The target is a DUF1657 domain-containing protein from Candidatus Brocadiaceae: MDKNTRYIKQGLLAEKKQSMSKLEIQADRCRKDVNIYLFSSDGIKGMEFEHAKQAFEELTQVVEEYKRVTEEIKRIENEL

The starting nanobody, numbered sequentially along its chain: EVQLVESGGGLVRAGGSLRLSCAASLRSSDIRIIRVGWFRQDPGKEREFVAAIMISSGSTSYPDSVKGRFTISKDNARNAVYLQMNNLKPEDTAVYYCAVRTILGDPDDDYDYWGQGTQVTVSS

Modelled complex:
């Protein structure tokens, strides 16, 4: 592997690790939002169900992106 | 980077209808929009949430003030989102902004990119 290809892959790896950190934080926020919406009021009559669904949907996408980025990191590390 | 352009604003009589459009231009295929929202703001007041749509599922949300009158929808082929506003009232007069949330957006923010806004004026 030439030095330019190695440099490019190391830069991409650093970017993917930064993305992973953002996704970890966003997942924590989404988890807290789901909890707040489900328990913010008087049981089934008052819970923010639609907001909780949307927060969980976002969490789902964040978890899926985290898995994708994790696999990309493994692939890049194996090439180095 | 995402550029957002709103259109479809204008002057309409109370009881009338307007359809706003939000077109997104993406610089990179790495950018994925996951949620689009509409907001409005009167001069001197705080920005108010109007509608949101989750891009993957199409799930929508509205505050009570517009529920039943406004409908947000998406057109994935055109990379566009619409706000259909029916039975308009003078209190709906505002500048309307579209905004998007991307998957890798700043965790401290709810929306990452905002349009310039389009004026909606509802006369008695």
């Amino acid at each position: 592997m030439d030095k330019n290809t190695r440099y490019i892959k190391q830069g991409l790896l650093a970017e993917k690790k930064q993305s992973m950190s953002k996704l970890e934080i966003q997942a924590d926020r989404c988890r807290k939002d789901v909890n707040i919406y489900l328990f913010s009021s008087d049981g089934i009559k008052g819970m923010e169900f639609e907001h909780a669904k949307q927060a969980f949907e976002e969490l789902t996408q964040v978890v899926e992106e985290y898995k994708r980025v994790t696999e990309e990191i493994k692939r890049i590390e194996n090439e180095l | 980077e995402v550029q957002l352009v709103e259109s479809g604003g204008g002057l309409v009589r109370a009881g009338g209808s307007l359809r706003l459009s939000c077109a997104a231009s993406l610089r990179s295929s790495d950018i994925r929009i996951i949620r689009v929202g509409w907001f409005r703001q009167d001069p001197g007041k705080e920005r108010e949430f109007v509608a949101a749509i989750m891009i993957s599922s199409g799930s929508t949300s509205y505050p009570d003030s517009v529920k039943g009158r406004f409908t947000i929808s998406k057109d994935n082929a055109r990379n566009a989102v619409y706000l259909q506003m029916n039975n308009l009232k003078p209190e709906d007069t505002a500048v309307y902004y579209c905004a998007v949330r991307t998957i890798l957006g700043d965790p401290d923010d709810d929306y990452d990119y905002w349009g310039q806004g389009t004026q909606v004026t509802v006369s008695s």

All structures and binding effects here are predictions from computer-built interfaces, not measurements.

Problem: What does S59Y/R101H, in the binder's CDR2 and CDR3 loops, do to the starting design, our reference?

Solution: The predicted effect is strongly negative. In the reference, Ser59 hydrogen-bonds to target Gln54, while Arg101 hydrogen-bonds to target Gln26 and forms a salt bridge with target Glu58. The mutant cannot be placed reliably, so its contacts are unknown.

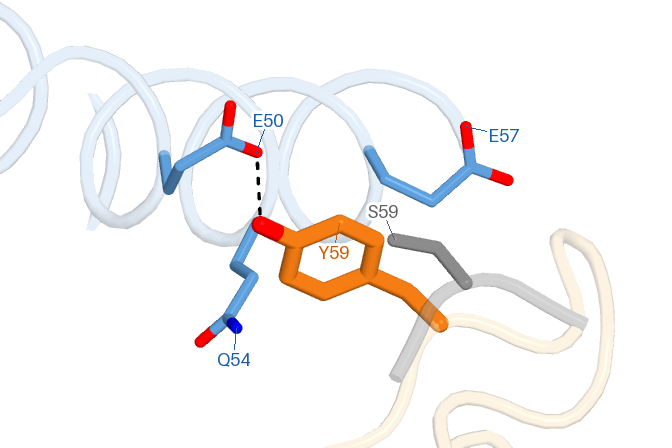
S59Y near target Glu50, Gln54 and Glu57, with the old side chain gray, the new one orange and target residues blue. In every panel, a dashed line is a polar contact in that particular model; only those that persist from model to model count as bonds in the text.

Problem: How does the CDR3 mutant I103L/L104R fare?

Solution: The predicted effect is neutral, so the reference stays. Leu103, like isoleucine, rests against target Gln61, Val62 and Glu65. Arg104 trades leucine's packing against target Ser19 and Leu23 for salt bridges to target Glu65 and Glu72, but approaches the target's positive Lys16. Gains and losses may cancel.

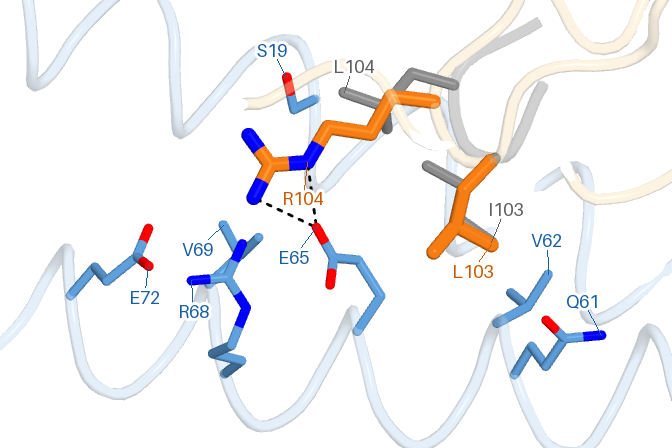
I103L and L104R with target Ser19, Gln61, Val62, Glu65 and Glu72.

Problem: What about R101K/P107Y, also in CDR3?

Solution: This pair has a strongly negative predicted effect. Lys101 keeps arginine's charge but finds no lasting partner, suggesting that charge alone is insufficient. Tyr107 lies against target Gln26 and Arg29, giving up proline's packing against target Lys22 and Ile25. Binder positions 107 and 109 also lose their backbone hydrogen bonds to target Arg29.

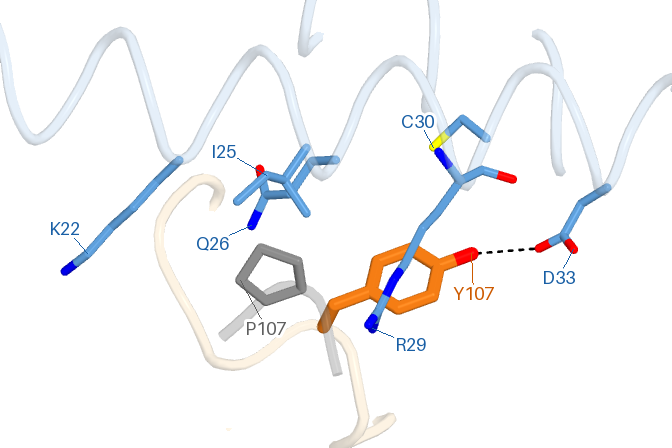
P107Y among target Lys22, Ile25, Gln26 and Arg29.

Problem: What follows from R35Y/S59G, in CDR1 and CDR2?

Solution: The prediction is negative. Arg35 forms a salt bridge with target Glu58, which uncharged Tyr35 only grazes, and Gly59 loses serine's hydrogen bond to target Gln54. A new hydrogen bond from binder Ser56 to target Gln61 apparently cannot compensate.

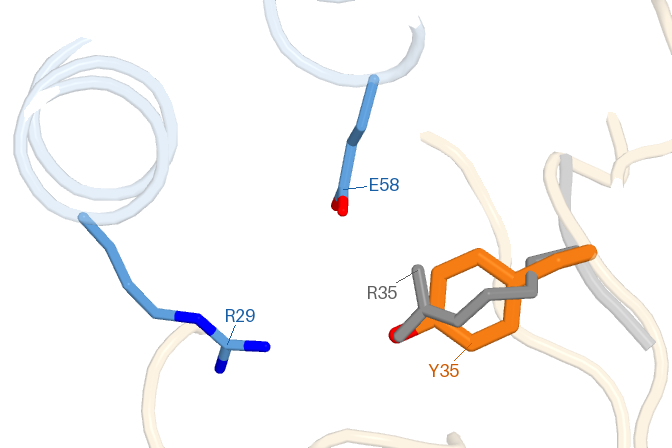
R35Y beside target Arg29 and Glu58.

Problem: How does S56T/I103T, placing threonine in CDR2 and CDR3, turn out?

Solution: A large negative effect is predicted. In the reference, Ser56 only brushes target Gln61, whereas Ile103 sits against target Gln61, Val62 and Glu65. A smaller, polar residue at 103 may suit that patch poorly, though the mutant yields no dependable structure to check.

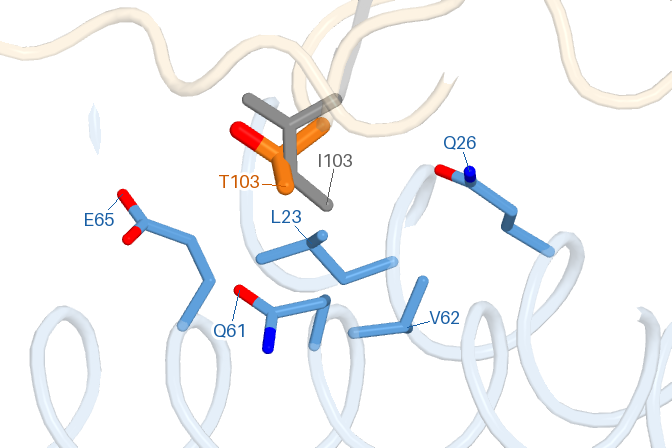
I103T with target Leu23, Gln26, Gln61, Val62 and Glu65.

Problem: What does M54I/P107N change in the same loops?

Solution: Its predicted effect is negative. Binder Met54 spans target Gln54, Glu57 and Glu58, but the shorter, branched isoleucine reaches only Glu57. Asn107 retains target Ile25 and Arg29 while losing Lys22. Despite new contacts elsewhere, hydrogen bonds disappear between binder Ser57 and target Glu57, and between binder Arg101 and target Gln26.

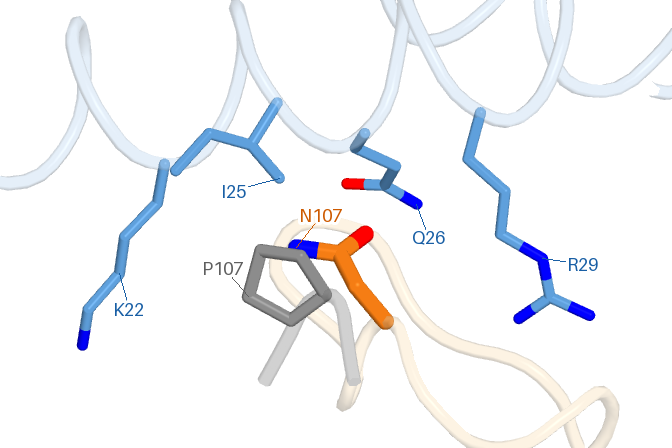
P107N near target Lys22, Ile25, Gln26 and Arg29.

Problem: What happens with S59Y/P107H?

Solution: The predicted effect is strongly negative. The mutations remove the serine hydroxyl that bonds to target Gln54 and the proline ring that meets target Lys22 and Ile25. Neither Tyr59 mutant settles into a trustworthy arrangement, hinting that bulk fits poorly there, although each carries another mutation.

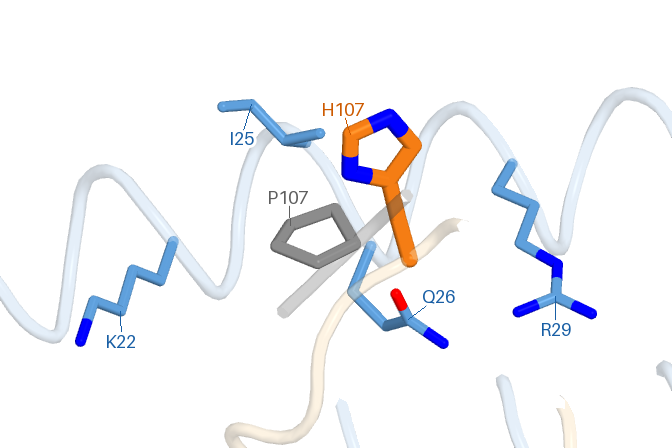
P107H alongside target Lys22, Ile25, Gln26 and Arg29.

Problem: How do the aromatic residues of T60Y/R101W perform in CDR2 and CDR3?

Solution: They come out strongly negative in the prediction. Tyr60 preserves threonine's backbone hydrogen bond to target Gln54. Trp101 still touches target Gln26 and Glu58, but without arginine's hydrogen bond or salt bridge. Covering an acid with an uncharged ring is a plausible cost.

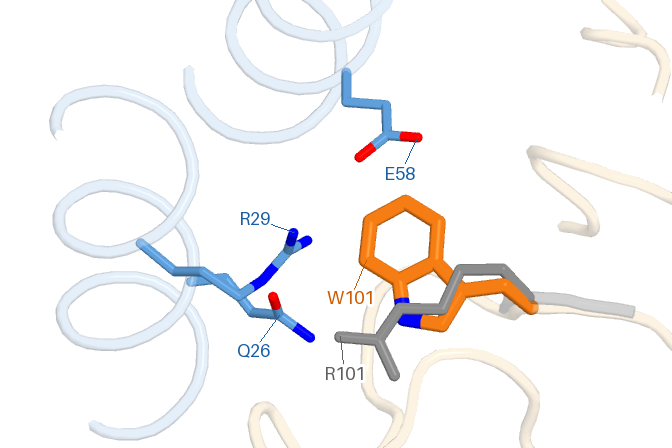
R101W with target Gln26, Arg29 and Glu58.

Problem: What comes of the smaller residues in R35G/P107A?

Solution: The predicted effect is negative. Gly35 has no side chain to pair with target Glu58. Ala107 keeps the backbone hydrogen bond to target Arg29 but loses proline's packing against target Lys22 and Ile25. Either loss could contribute.

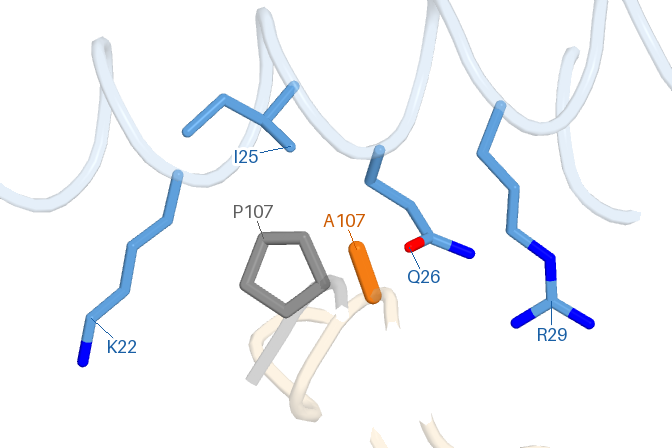
P107A beside target Lys22, Ile25, Gln26 and Arg29.

Problem: And R35P/D109S, in CDR1 and CDR3?

Solution: Again the prediction is negative. Ser109 bonds to target Arg29 through the backbone, as aspartate does, whereas Pro35 loses the salt bridge to target Glu58. That makes position 35 the likelier cause, consistent with its tyrosine and glycine mutants.

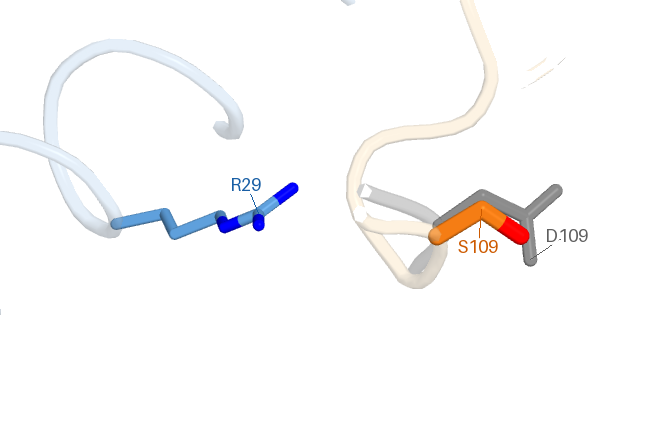
D109S next to target Arg29.

Problem: What is the effect of S57T/I103L, in CDR2 and CDR3?

Solution: It is predicted to be negative. Binder Thr57 keeps serine's hydrogen bond to target Glu57 and adds packing there, while Leu103 retains target Gln61, Val62 and Glu65. The contacts do not explain this result.

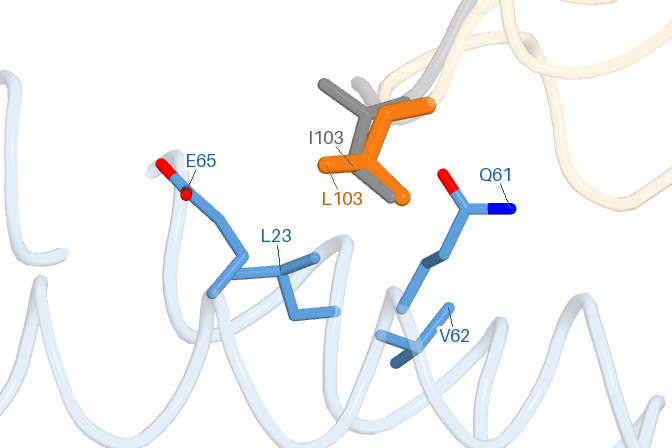
I103L among target Leu23, Gln61, Val62 and Glu65.

Problem: How does I34V/S56P, in CDR1 and CDR2, compare?

Solution: The predicted effect is positive, and this mutant becomes the reference. Ile34 lies against target Glu58 and Gln61, while the smaller valine meets only Gln61 in this model. Pro56 skims target Glu57 and Gln61, and neighboring binder Ile55 gains a backbone hydrogen bond to that glutamine. Proline may steady the loop, but neither mutation is tested alone.

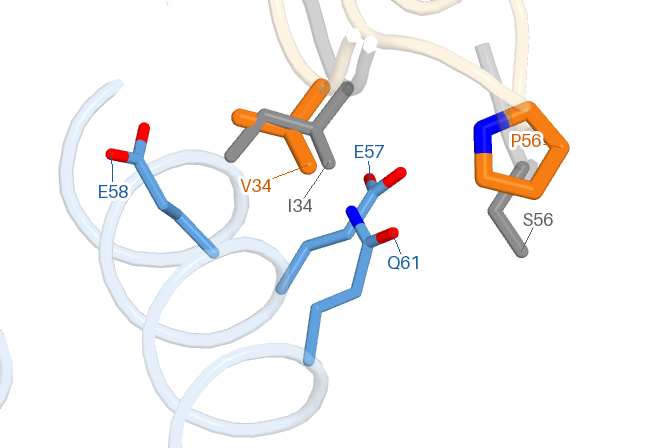
I34V and S56P with target Glu57, Glu58 and Gln61.

Problem: What does S59A/L104P, in CDR2 and CDR3, do to this new reference?

Solution: A positive effect is predicted, so both mutations join the reference. Ala59 gives up the hydrogen bond to target Gln54, and Pro104 keeps target Leu23 but leaves Ser19. Binder Asp30 gains a salt bridge to target Lys16, though it nears the target's negative Glu72, and binder Pro56 settles against target Glu57. Binder Ile55, Thr60 and Arg101 lose hydrogen bonds, so the benefit may reflect a shift in overall fit.

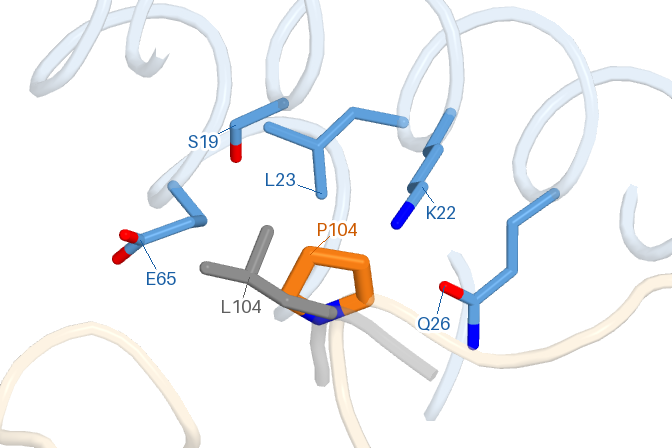
L104P near target Ser19, Lys22, Leu23, Gln26 and Glu65.

Problem: Where does the polar pair P56Q/I103S lead?

Solution: The predicted effect is strongly negative. The mutations remove Pro56's ring from target Glu57 and Gln61, and Ile103's hydrocarbon from the patch around target Val62. The mutant's placement is too uncertain to interpret, but the result echoes the Thr103 mutant.

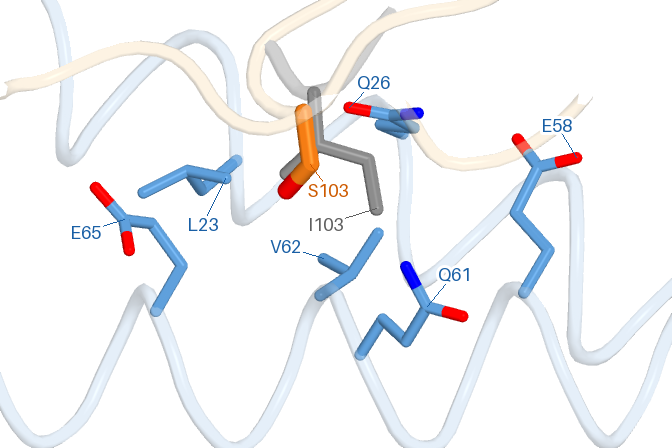
I103S with target Leu23, Gln61, Val62 and Glu65.

Problem: What about R35N/I103W, in CDR1 and CDR3?

Solution: Here too the prediction is strongly negative, with no reliable binding geometry. Asn35 lacks the charge that pairs with target Glu58, and Trp103 may be too bulky for isoleucine's place beside target Val62. Their contributions cannot be separated.

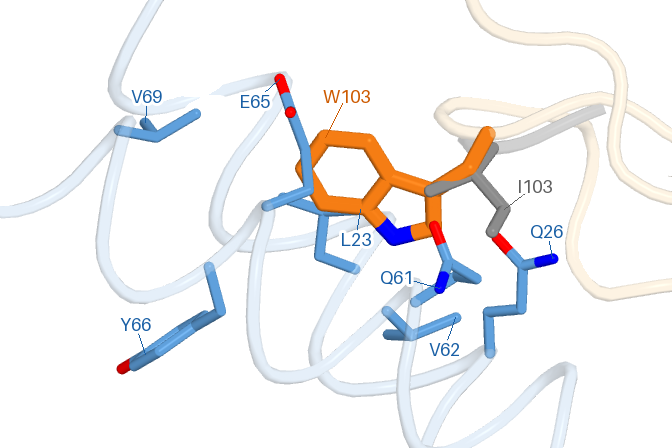
I103W laid onto the reference's pose, with target Leu23, Gln61, Val62, Glu65 and Tyr66.

Problem: How does R32Q/P107S, in the same loops, fare?

Solution: The predicted effect is essentially neutral, leaving the reference unchanged. Gln32 replaces arginine's salt bridge to target Glu65 with a hydrogen bond and removes a positive charge near target Arg68. Ser107 loses proline's hold on target Ile25 and Arg29. However, binder Asp106 gains a salt bridge to target Lys22, and binder Asp108 a backbone hydrogen bond to target Arg29, which may compensate.

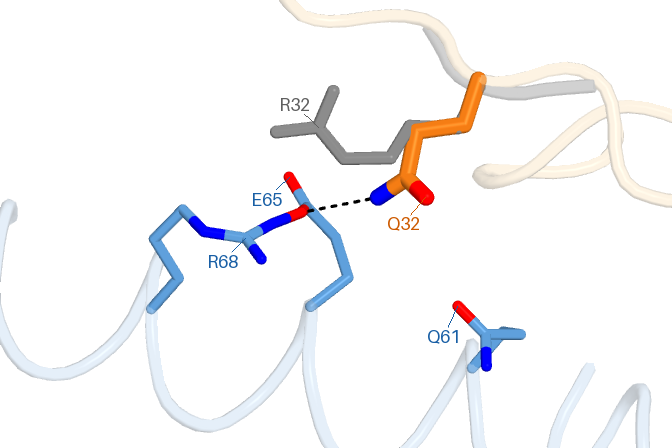
R32Q beside target Gln61, Glu65 and Arg68.

The best design overall carries I34V/S56P/S59A/L104P and is predicted to improve on the start, with a moderately confident interface: EVQLVESGGGLVRAGGSLRLSCAASLRSSDIRIVRVGWFRQDPGKEREFVAAIMIPSGATSYPDSVKGRFTISKDNARNAVYLQMNNLKPEDTAVYYCAVRTIPGDPDDDYDYWGQGTQVTVSS

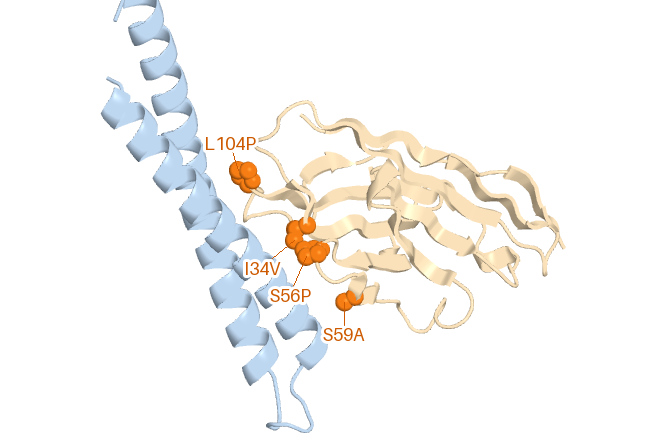
The final complex, with the target pale blue, the binder pale orange and side chains that differ from the start as orange spheres.

On this helical target, the predictions favor binder arginines at 35 and 101, both paired with target Glu58. Every mutant replacing either fares worse, although always with another mutation present. They also favor a medium-sized hydrophobic residue at binder position 103, preferably isoleucine, against target Gln61, Val62 and Glu65. Target Arg29 is held by binder Asp110's charge and by backbone hydrogen bonds from positions 107 and 109. Proline is the safest choice at 107, though serine is tolerated alongside R32Q.

Around these contacts, the predictions favor compact, nonpolar binder residues, introduced in pairs: Val34 with Pro56 near target Gln61, and Ala59 with Pro104, the latter against target Leu23. They argue against losing either arginine at target Glu58, placing small polar residues or tryptophan at binder position 103, and putting tyrosine at 59.